# Editing a minibinder against a peptidase inhibitor family I36 protein

The target is a peptidase inhibitor family I36 protein from Leifsonia aquatica, possibly a single domain of it.

Target sequence: MGVVGASVVVAAPAQAAGPSNCELGFFCNYRDINYGTQMTSFQFYIPYYDSYGMHDNISGVWNQGRTSNARIYKDARYGGSSYLIPRGNGDGNMHDAIGTVSVSGWADSIDSAQFI

Starting minibinder: QERLTEEELERLRRRLRRRLRRLAREAGISPDSPEVQETISDLLEAPEPPETLEEFERVRRNSIRMFRIYLAVARRRQ

In silico complex, binder last:
């Protein structure tokens, strides 16, 4: 006995819709919590967040990519600690260690990111 | 439907590069400095280039917006 079929064949849970101002194909960066004040969005990569004034003030991210996951990095040029942000996912408040999709410890500390 | 040829894409990229260089000059930042040239190249470089004019226009708008942010930051550090 078992519910193996239900456990094995589960459609991905409905994800919360991303912020409406993050256009399809981009990874979006936000200064204020709850996807406030979009700073930048990119379609490929940002090798140095500090060039855009973003090294120490990004509170949220969202991956609206068409097909790709994204990875954020603590150091420039994709160095140091990293964290995977799957397509259709993000965190509106990376200061908050509570939440279902939590990128805690990354608020104000991203220095590079790219689609992978 | 309206896929860009390689020639059309390169023409659009050259036009965008000229636009970004003009923005730098208007902001009082040399478009010939190595940092500015590298930033422009990073914005234009695409591992998977846009395939349609509509896709390119999204890339263009985003690149201009990001570059204006870059220039504002660069000006404050002069």
């Amino acid at each position: 006995m078992g519910v193996v079929g239900a456990s094995v064949v589960v459609a991905a849970p409905a994800q919360a819709a991303g912020p409406s101002n993050c256009e399809l194909g981009f990874f979006c960066n936000y200064r204020d919590i709850n996807y406030g004040t979009q700073m930048t969005s990119f379609q490929f990569y940002i090798p140095y967040y500090d060039s855009y004034g973003m090294h120490d003030n990004i509170s949220g991210v969202w991956n609206q990519g068409r097909t790709s996951n994204a990875r954020i990095y603590k150091d420039a040029r994709y160095g140091g600690s990293s964290y995977l942000i799957p397509r259709g996912n993000g965190d509106g408040n990376m200061h908050d260690a509570i939440g279902t999709v939590s990128v805690s410890g990354w608020a104000d500390s991203i220095d590079s990111a790219q689609f992978i | 439907q309206e896929r860009l040829t390689e020639e059309e894409l390169e023409r659009l990229r050259r036009r965008l590069r000229r636009r970004l260089r003009r923005l730098a000059r208007e902001a009082g930042i040399s478009p010939d400095s190595p940092e500015v040239q590298e930033t422009i190249s990073d914005l234009l470089e695409a591992p998977e280039p846009p395939e349609t004019l509509e896709e390119f226009e999204r890339v263009r708008r985003n690149s201009i917006r990001m570059f204006r942010i870059y220039l504002a930051v660069a000006r404050r550090r002069q």

Every structure and every effect on binding described here is a computational prediction, not a measurement.

## Helix 3 near target Asp50 and Tyr52

The first variant carries R77H, at the end of binder helix 3. Predicted binding is reduced relative to the parent sequence, meaning the best design so far. Binder Arg77 forms a salt bridge with target Asp50, whereas histidine, shorter and mostly uncharged, finds no steady partner. Binder Arg65 also loses hydrogen bonds to target Gln38 and Ser41. Arg77 stays.

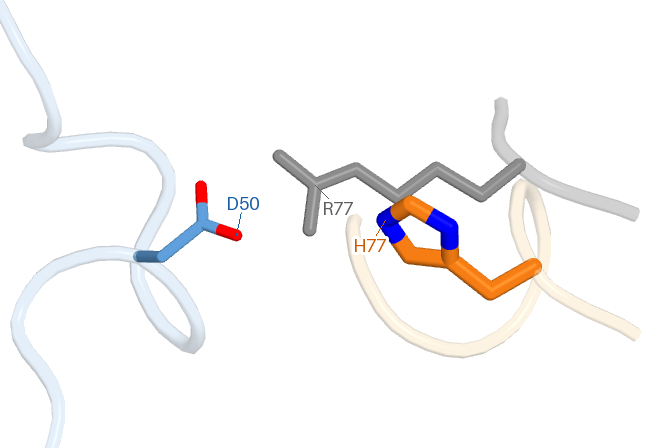
R77H near target Asp50, with the old side chain in gray, the new one in orange and target residues in blue. These views use one predicted model apiece and draw its polar contacts as dashes; the text goes by what most predictions agree on, which may be fewer bonds.

Combining E38Q in helix 2 with M66Y in helix 3 is predicted to be strongly deleterious. In the parent sequence, binder Glu38 pairs with target Arg77, and binder Met66 lies against target Thr40, Phe42, Ile46 and Tyr52. The variant cannot be placed reliably on the target. Either the lost charge or the bulky ring could be responsible, and neither edit is kept.

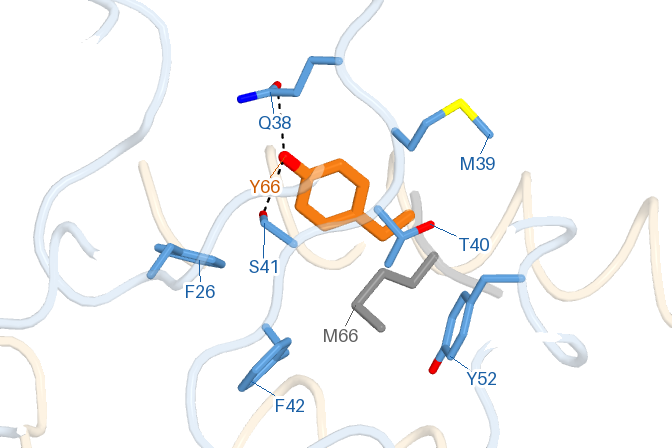
M66Y with target Phe26, Gln38, Met39, Thr40, Ser41, Phe42 and Tyr52.

With I69M, in helix 3, predicted affinity increases. Binder Ile69 touches only target Tyr52, while methionine also reaches target Met39, Thr40 and Met54. Its longer, unbranched chain probably follows this largely nonpolar surface more closely. Elsewhere, binder Arg58 gains a salt bridge with target Glu23, and binder Glu48 a hydrogen bond to target Thr67. This variant becomes the parent sequence.

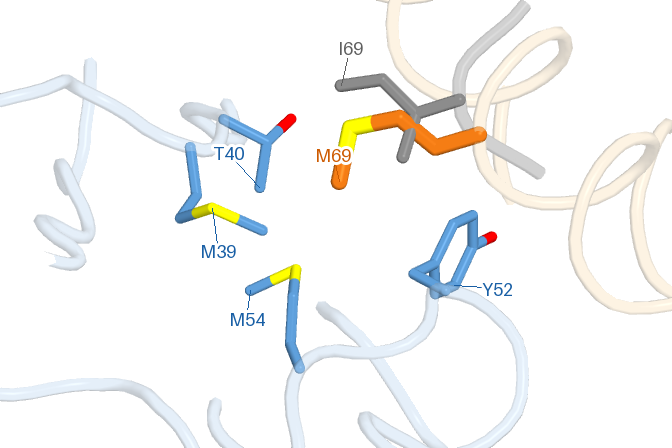
I69M with target Met39, Thr40, Tyr52 and Met54.

A variant with M66Q and Y70F, both in helix 3, scores far below the parent sequence. No convincing complex is predicted. Glutamine puts a polar amide where binder Met66 meets target Phe42 and Ile46, and phenylalanine removes the hydroxyl of binder Tyr70, which rests on target Ser51 and Tyr52. Their effects cannot be separated, and both edits are dropped.

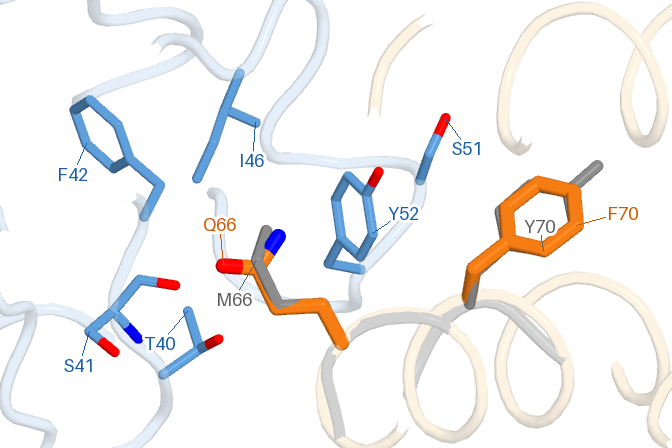
M66Q and Y70F laid onto the earlier design's pose, with target Thr40, Ser41, Phe42, Ile46, Ser51 and Tyr52.

## Helices 2 and 3 along target residues 40 to 52

When D42W in helix 2 joins R77Y in helix 3, predicted affinity decreases sharply. Binder Asp42 sits against target Tyr45 and Pro47, and binder Arg77 pairs with target Asp50. Replacing both charged residues with large rings leaves the binding arrangement uncertain. Crowding or the missing salt bridge could each contribute. The parent sequence stands.

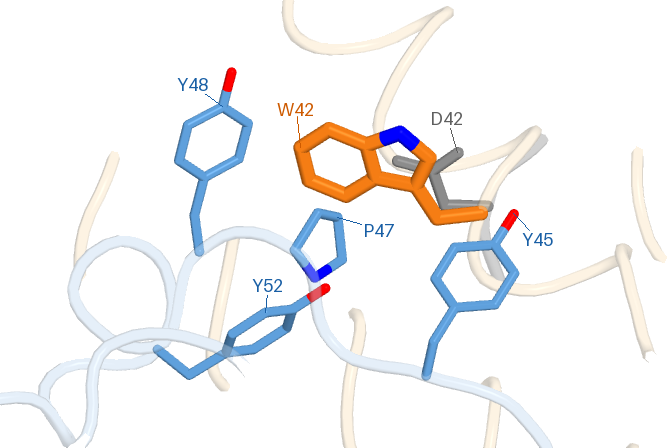
D42W with target Tyr45, Pro47, Tyr48 and Tyr52.

The helix 2 edit T39V is predicted to be deleterious. Valine resembles binder Thr39 in shape, with a methyl replacing the hydroxyl, and both residues touch target Tyr52. The contacts therefore do not explain the decline, and threonine is retained.

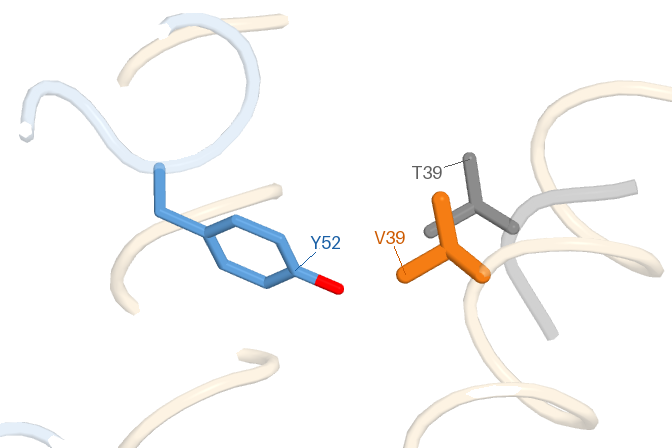
T39V beside target Tyr52.

Predicted binding is greatly reduced by M66I, in helix 3. The close fit of binder Met66 against target Thr40, Phe42, Ile46 and Tyr52 gives way to a model with no dependable placement. Isoleucine is hydrophobic too, so nonpolar character alone is insufficient. The site seems to need the reach and flexibility of methionine, which stays.

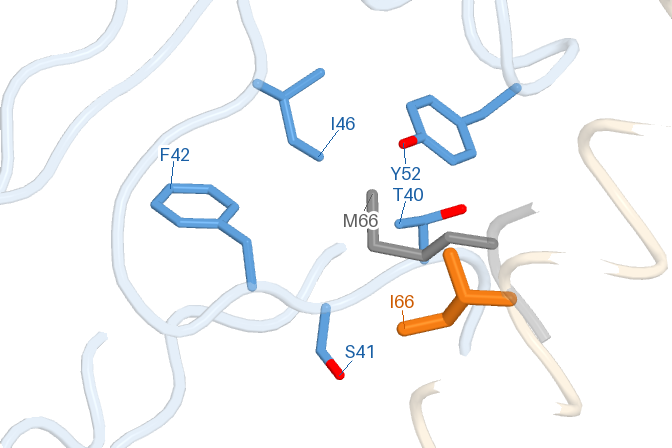
M66I with target Thr40, Ser41, Phe42, Ile46 and Tyr52.

## Helix 3 facing target Glu23, Phe42 and Phe44

Early in helix 3, R58L gives a variant that scores below the parent sequence in the predictions. Binder Arg58 leans on target Glu23 and forms a salt bridge with it, whereas leucine touches target Phe26. In this arrangement, the nonpolar contact apparently does not repay the lost charge pair. The edit is discarded.

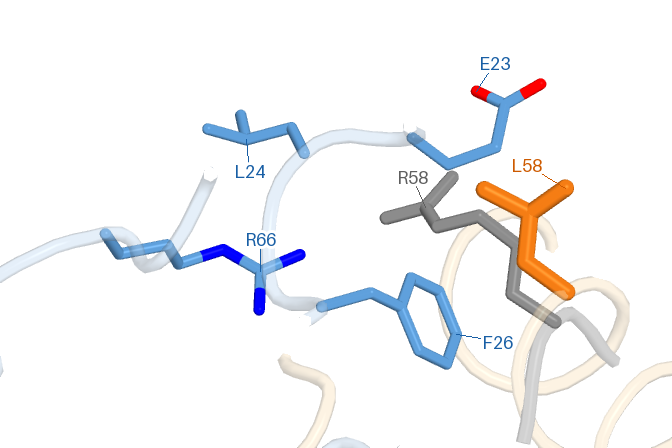
R58L with target Glu23, Leu24, Phe26 and Arg66.

Together, E55A and R58E in helix 3 are predicted to be beneficial. Binder Ala55 gives up the salt bridge from Glu55 to target Arg66, and binder residue 58 leaves target Glu23 to lie against target Phe44. The binder shifts as a whole: its Asp42 now pairs with target Arg77, and its Leu43 makes a backbone-mediated hydrogen bond with target Tyr45.

Giving up both old charge pairs may let the binder settle into a better position, although neither edit can be credited alone. Both enter the parent sequence.

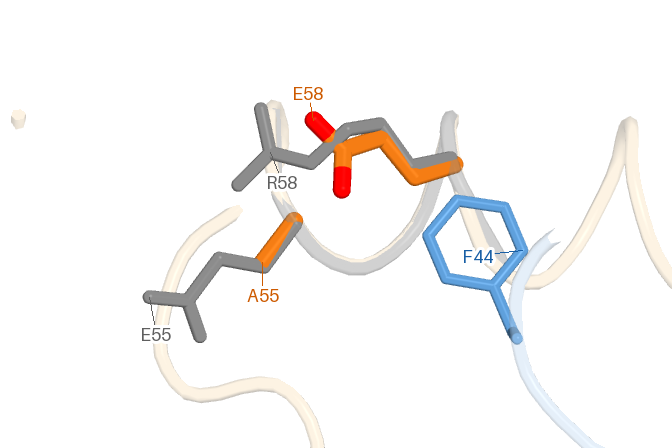
R58E and E55A near target Phe44, with the old binder laid onto the new pose.

With M66G in helix 3, predicted affinity decreases steeply. After the shift, binder Met66 still covers target Phe42, Ile46 and Tyr52, but the glycine variant yields no trustworthy complex. Removing the side chain probably leaves this hydrophobic patch unfilled, and glycine also tends to destabilize helices. Met66 is kept.

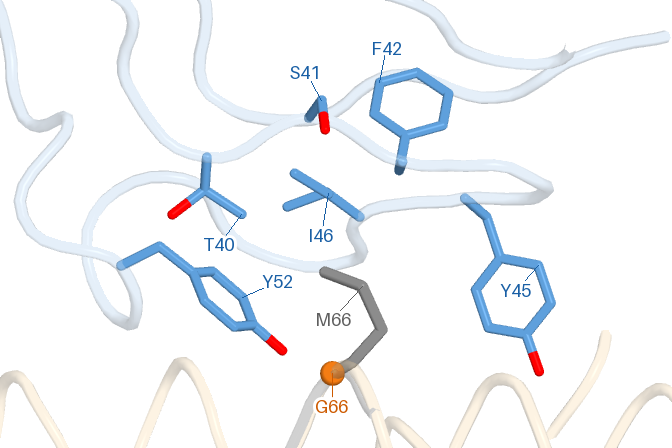
M66G laid onto the earlier design's pose, with target Thr40, Ser41, Phe42, Tyr45, Ile46 and Tyr52.

## Helix 2 and the adjoining loop

The L43F variant, edited in helix 2, scores far below the parent sequence in the predictions. Binder Leu43 nestles against target Pro47, beside its hydrogen bond with target Tyr45. With phenylalanine, the binder has no reliable position. A broad, rigid ring may not fit where the backbone approaches the target so closely, and leucine remains.

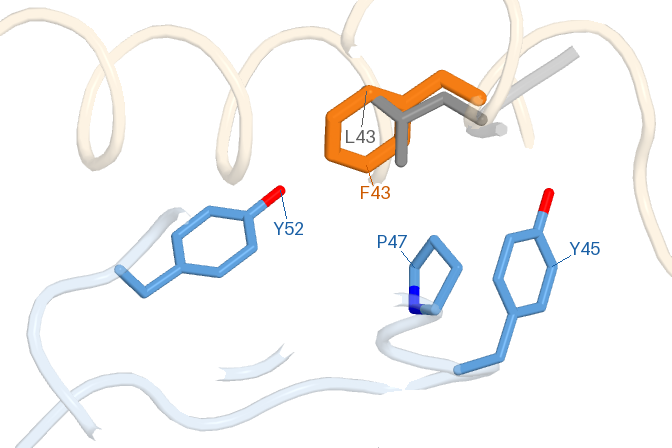
L43F with target Tyr45, Pro47 and Tyr52.

Pairing P47F in the binder loop with E58Y in helix 3 greatly reduces predicted binding. In the parent sequence, binder Pro47 fits against target Tyr45, Tyr78 and Gln114, and binder Glu58 against target Phe44. Although both new rings replace residues that touch target aromatics, no credible complex emerges. Added bulk or a looser loop might be the cause. Neither edit is carried forward.

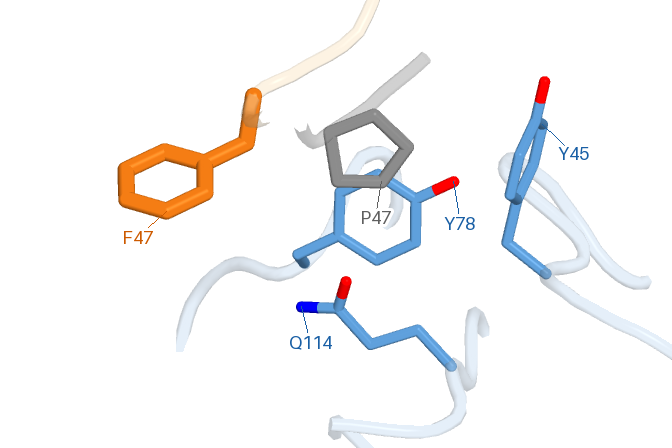
P47F laid onto the earlier design's pose, with target Tyr45, Tyr78 and Gln114.

Predicted binding is improved by the loop edit E48Q. Binder Glu48 has had no steady partner since the shift, whereas glutamine hydrogen-bonds to target Gln114, in a strand near the chain's end. The neutral amide can donate as well as accept hydrogen bonds, which may suit this partner. Binder Arg61 also comes to rest on target Phe44, and binder Asn62 bonds to that residue's backbone. The parent sequence now includes Gln48.

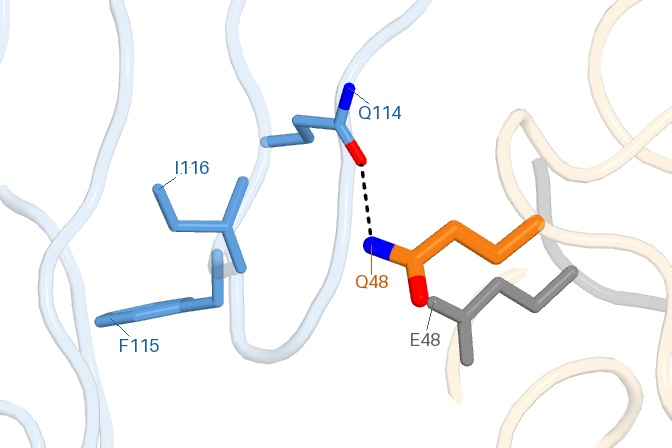
E48Q with target Gln114, Phe115 and Ile116.

## Helix 3 and the binder loop across target Thr40, Phe44 and Gln114

Predicted affinity decreases with M69S, in helix 3. Binder Met69 covers target Thr40 and Tyr52, while serine hydrogen-bonds to Thr40 but no longer reaches Tyr52. The contacts that arrived with Gln48 also disappear. A small polar group seems a poor exchange for nonpolar coverage here, and Met69 stays.

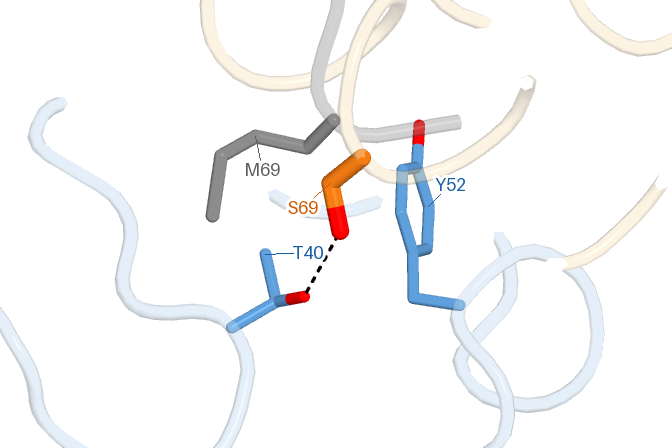
M69S with target Thr40 and Tyr52.

The helix 3 edits R65L and Y70N are together predicted to be highly deleterious. Binder Arg65 lies on target Phe26 and hydrogen-bonds to target Ser41, including its backbone, while binder Tyr70 meets target Ser51 and Tyr52. Leucine cannot make those side-chain bonds, and asparagine offers much less surface than tyrosine. The binder moves, and neither replacement holds a steady contact. Both edits are set aside, their separate costs unknown.

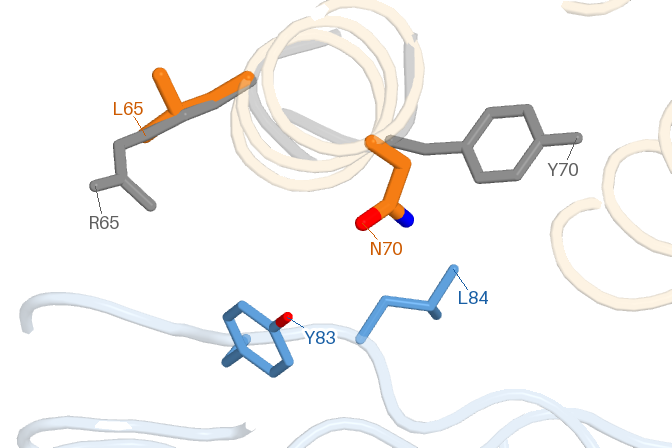
Y70N and R65L with target Tyr83 and Leu84, the old binder laid onto the new pose.

In the binder loop, P47R causes a large decrease in predicted affinity. Binder Pro47 tucks against target Tyr45, Tyr78 and Gln114, but arginine only grazes target Gln114, Phe115 and Ile116. Neighboring binder residues Leu43, Ala46 and Gln48 lose interactions too, which suggests that the compact, rigid proline positions the whole segment. Proline is retained.

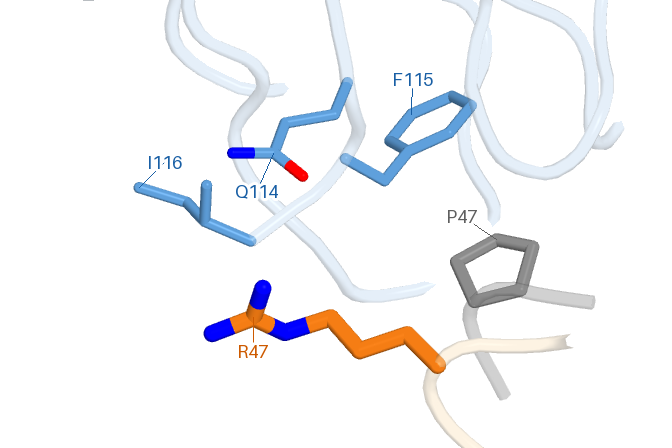
P47R with target Gln114, Phe115 and Ile116, the old binder laid onto the new pose.

The N62M variant, edited in helix 3, scores well below the parent sequence, a large predicted loss. Binder Asn62 lies against target Phe44 and Tyr45 and hydrogen-bonds to their backbone. Methionine spreads over target Phe26, Phe42, Gln43 and Phe44 but makes no such bonds. Despite the surrounding rings, this site appears to need a partner for exposed backbone, so Asn62 stays.

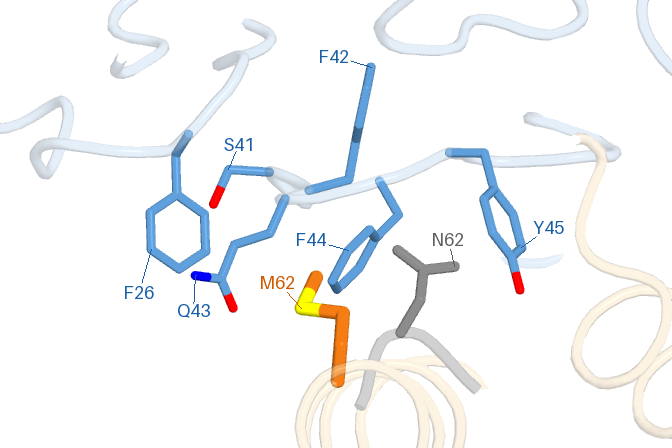
N62M with target Phe26, Ser41, Phe42, Gln43, Phe44 and Tyr45.

Predicted binding is reduced when N62Q and M69Q are combined in helix 3. Binder Gln62 touches target Gln43 and Phe44 without the backbone bonds of asparagine, perhaps because the extra methylene misplaces its amide. Binder Gln69, like serine earlier, bonds to target Thr40 and loses target Tyr52. Either change could account for the result, and neither is kept.

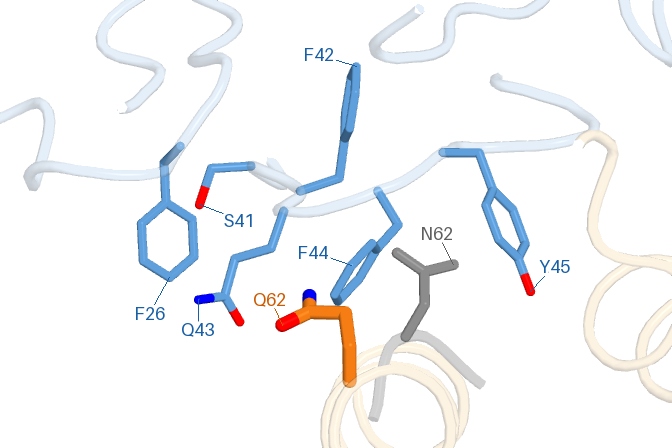
N62Q with target Phe26, Ser41, Phe42, Gln43, Phe44 and Tyr45.

## The complete interface

The best design carries E48Q, E55A, R58E and I69M. Its predicted binding is greatly improved over the start, and its interface is modelled with confidence.

Final sequence: QERLTEEELERLRRRLRRRLRRLAREAGISPDSPEVQETISDLLEAPQPPETLEAFEEVRRNSIRMFRMYLAVARRRQ

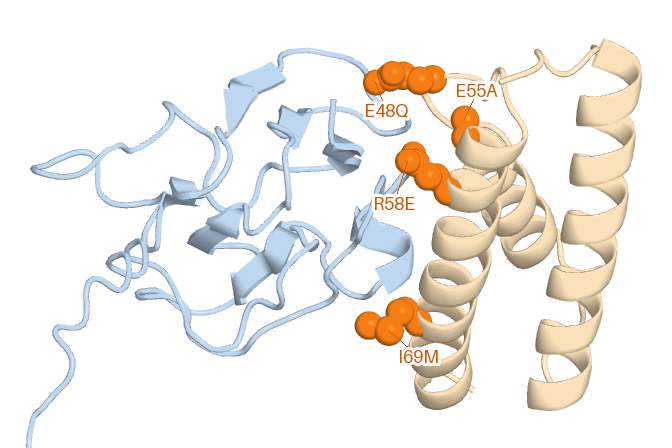
The final complex, with the target in pale blue, the binder in pale orange and the side chains that differ from the start as orange spheres.

## What this target wants from a binder

The predictions favor flexible, nonpolar side chains over the patch around target Tyr52. Binder Met66 covers target Phe42, Ile46 and Tyr52, and every variant replacing it fares far worse. At binder position 69, methionine is preferred to isoleucine or serine. Binder Tyr70 and Val73 complete the packing on target Tyr52.

Along the target loop from Ser41 to Tyr45, the models favor well-placed hydrogen bonds, from a short amide at binder position 62 and from binder Arg65, although the latter was only changed in a pair. Binder Leu43 and Pro47 supply compact packing, and a neutral amide at binder position 48 reaches target Gln114.

Charge pairs depend on the binder's position. Binder Glu38 and Asp42 engage target Arg77 in the final model, yet the favored combination of Ala55 and Glu58 gives up earlier salt bridges. The predictions argue against a large ring at binder position 43, arginine at 47, and methionine at 62. They favor keeping packing where the target offers nonpolar surface, and polar partners where it exposes its backbone.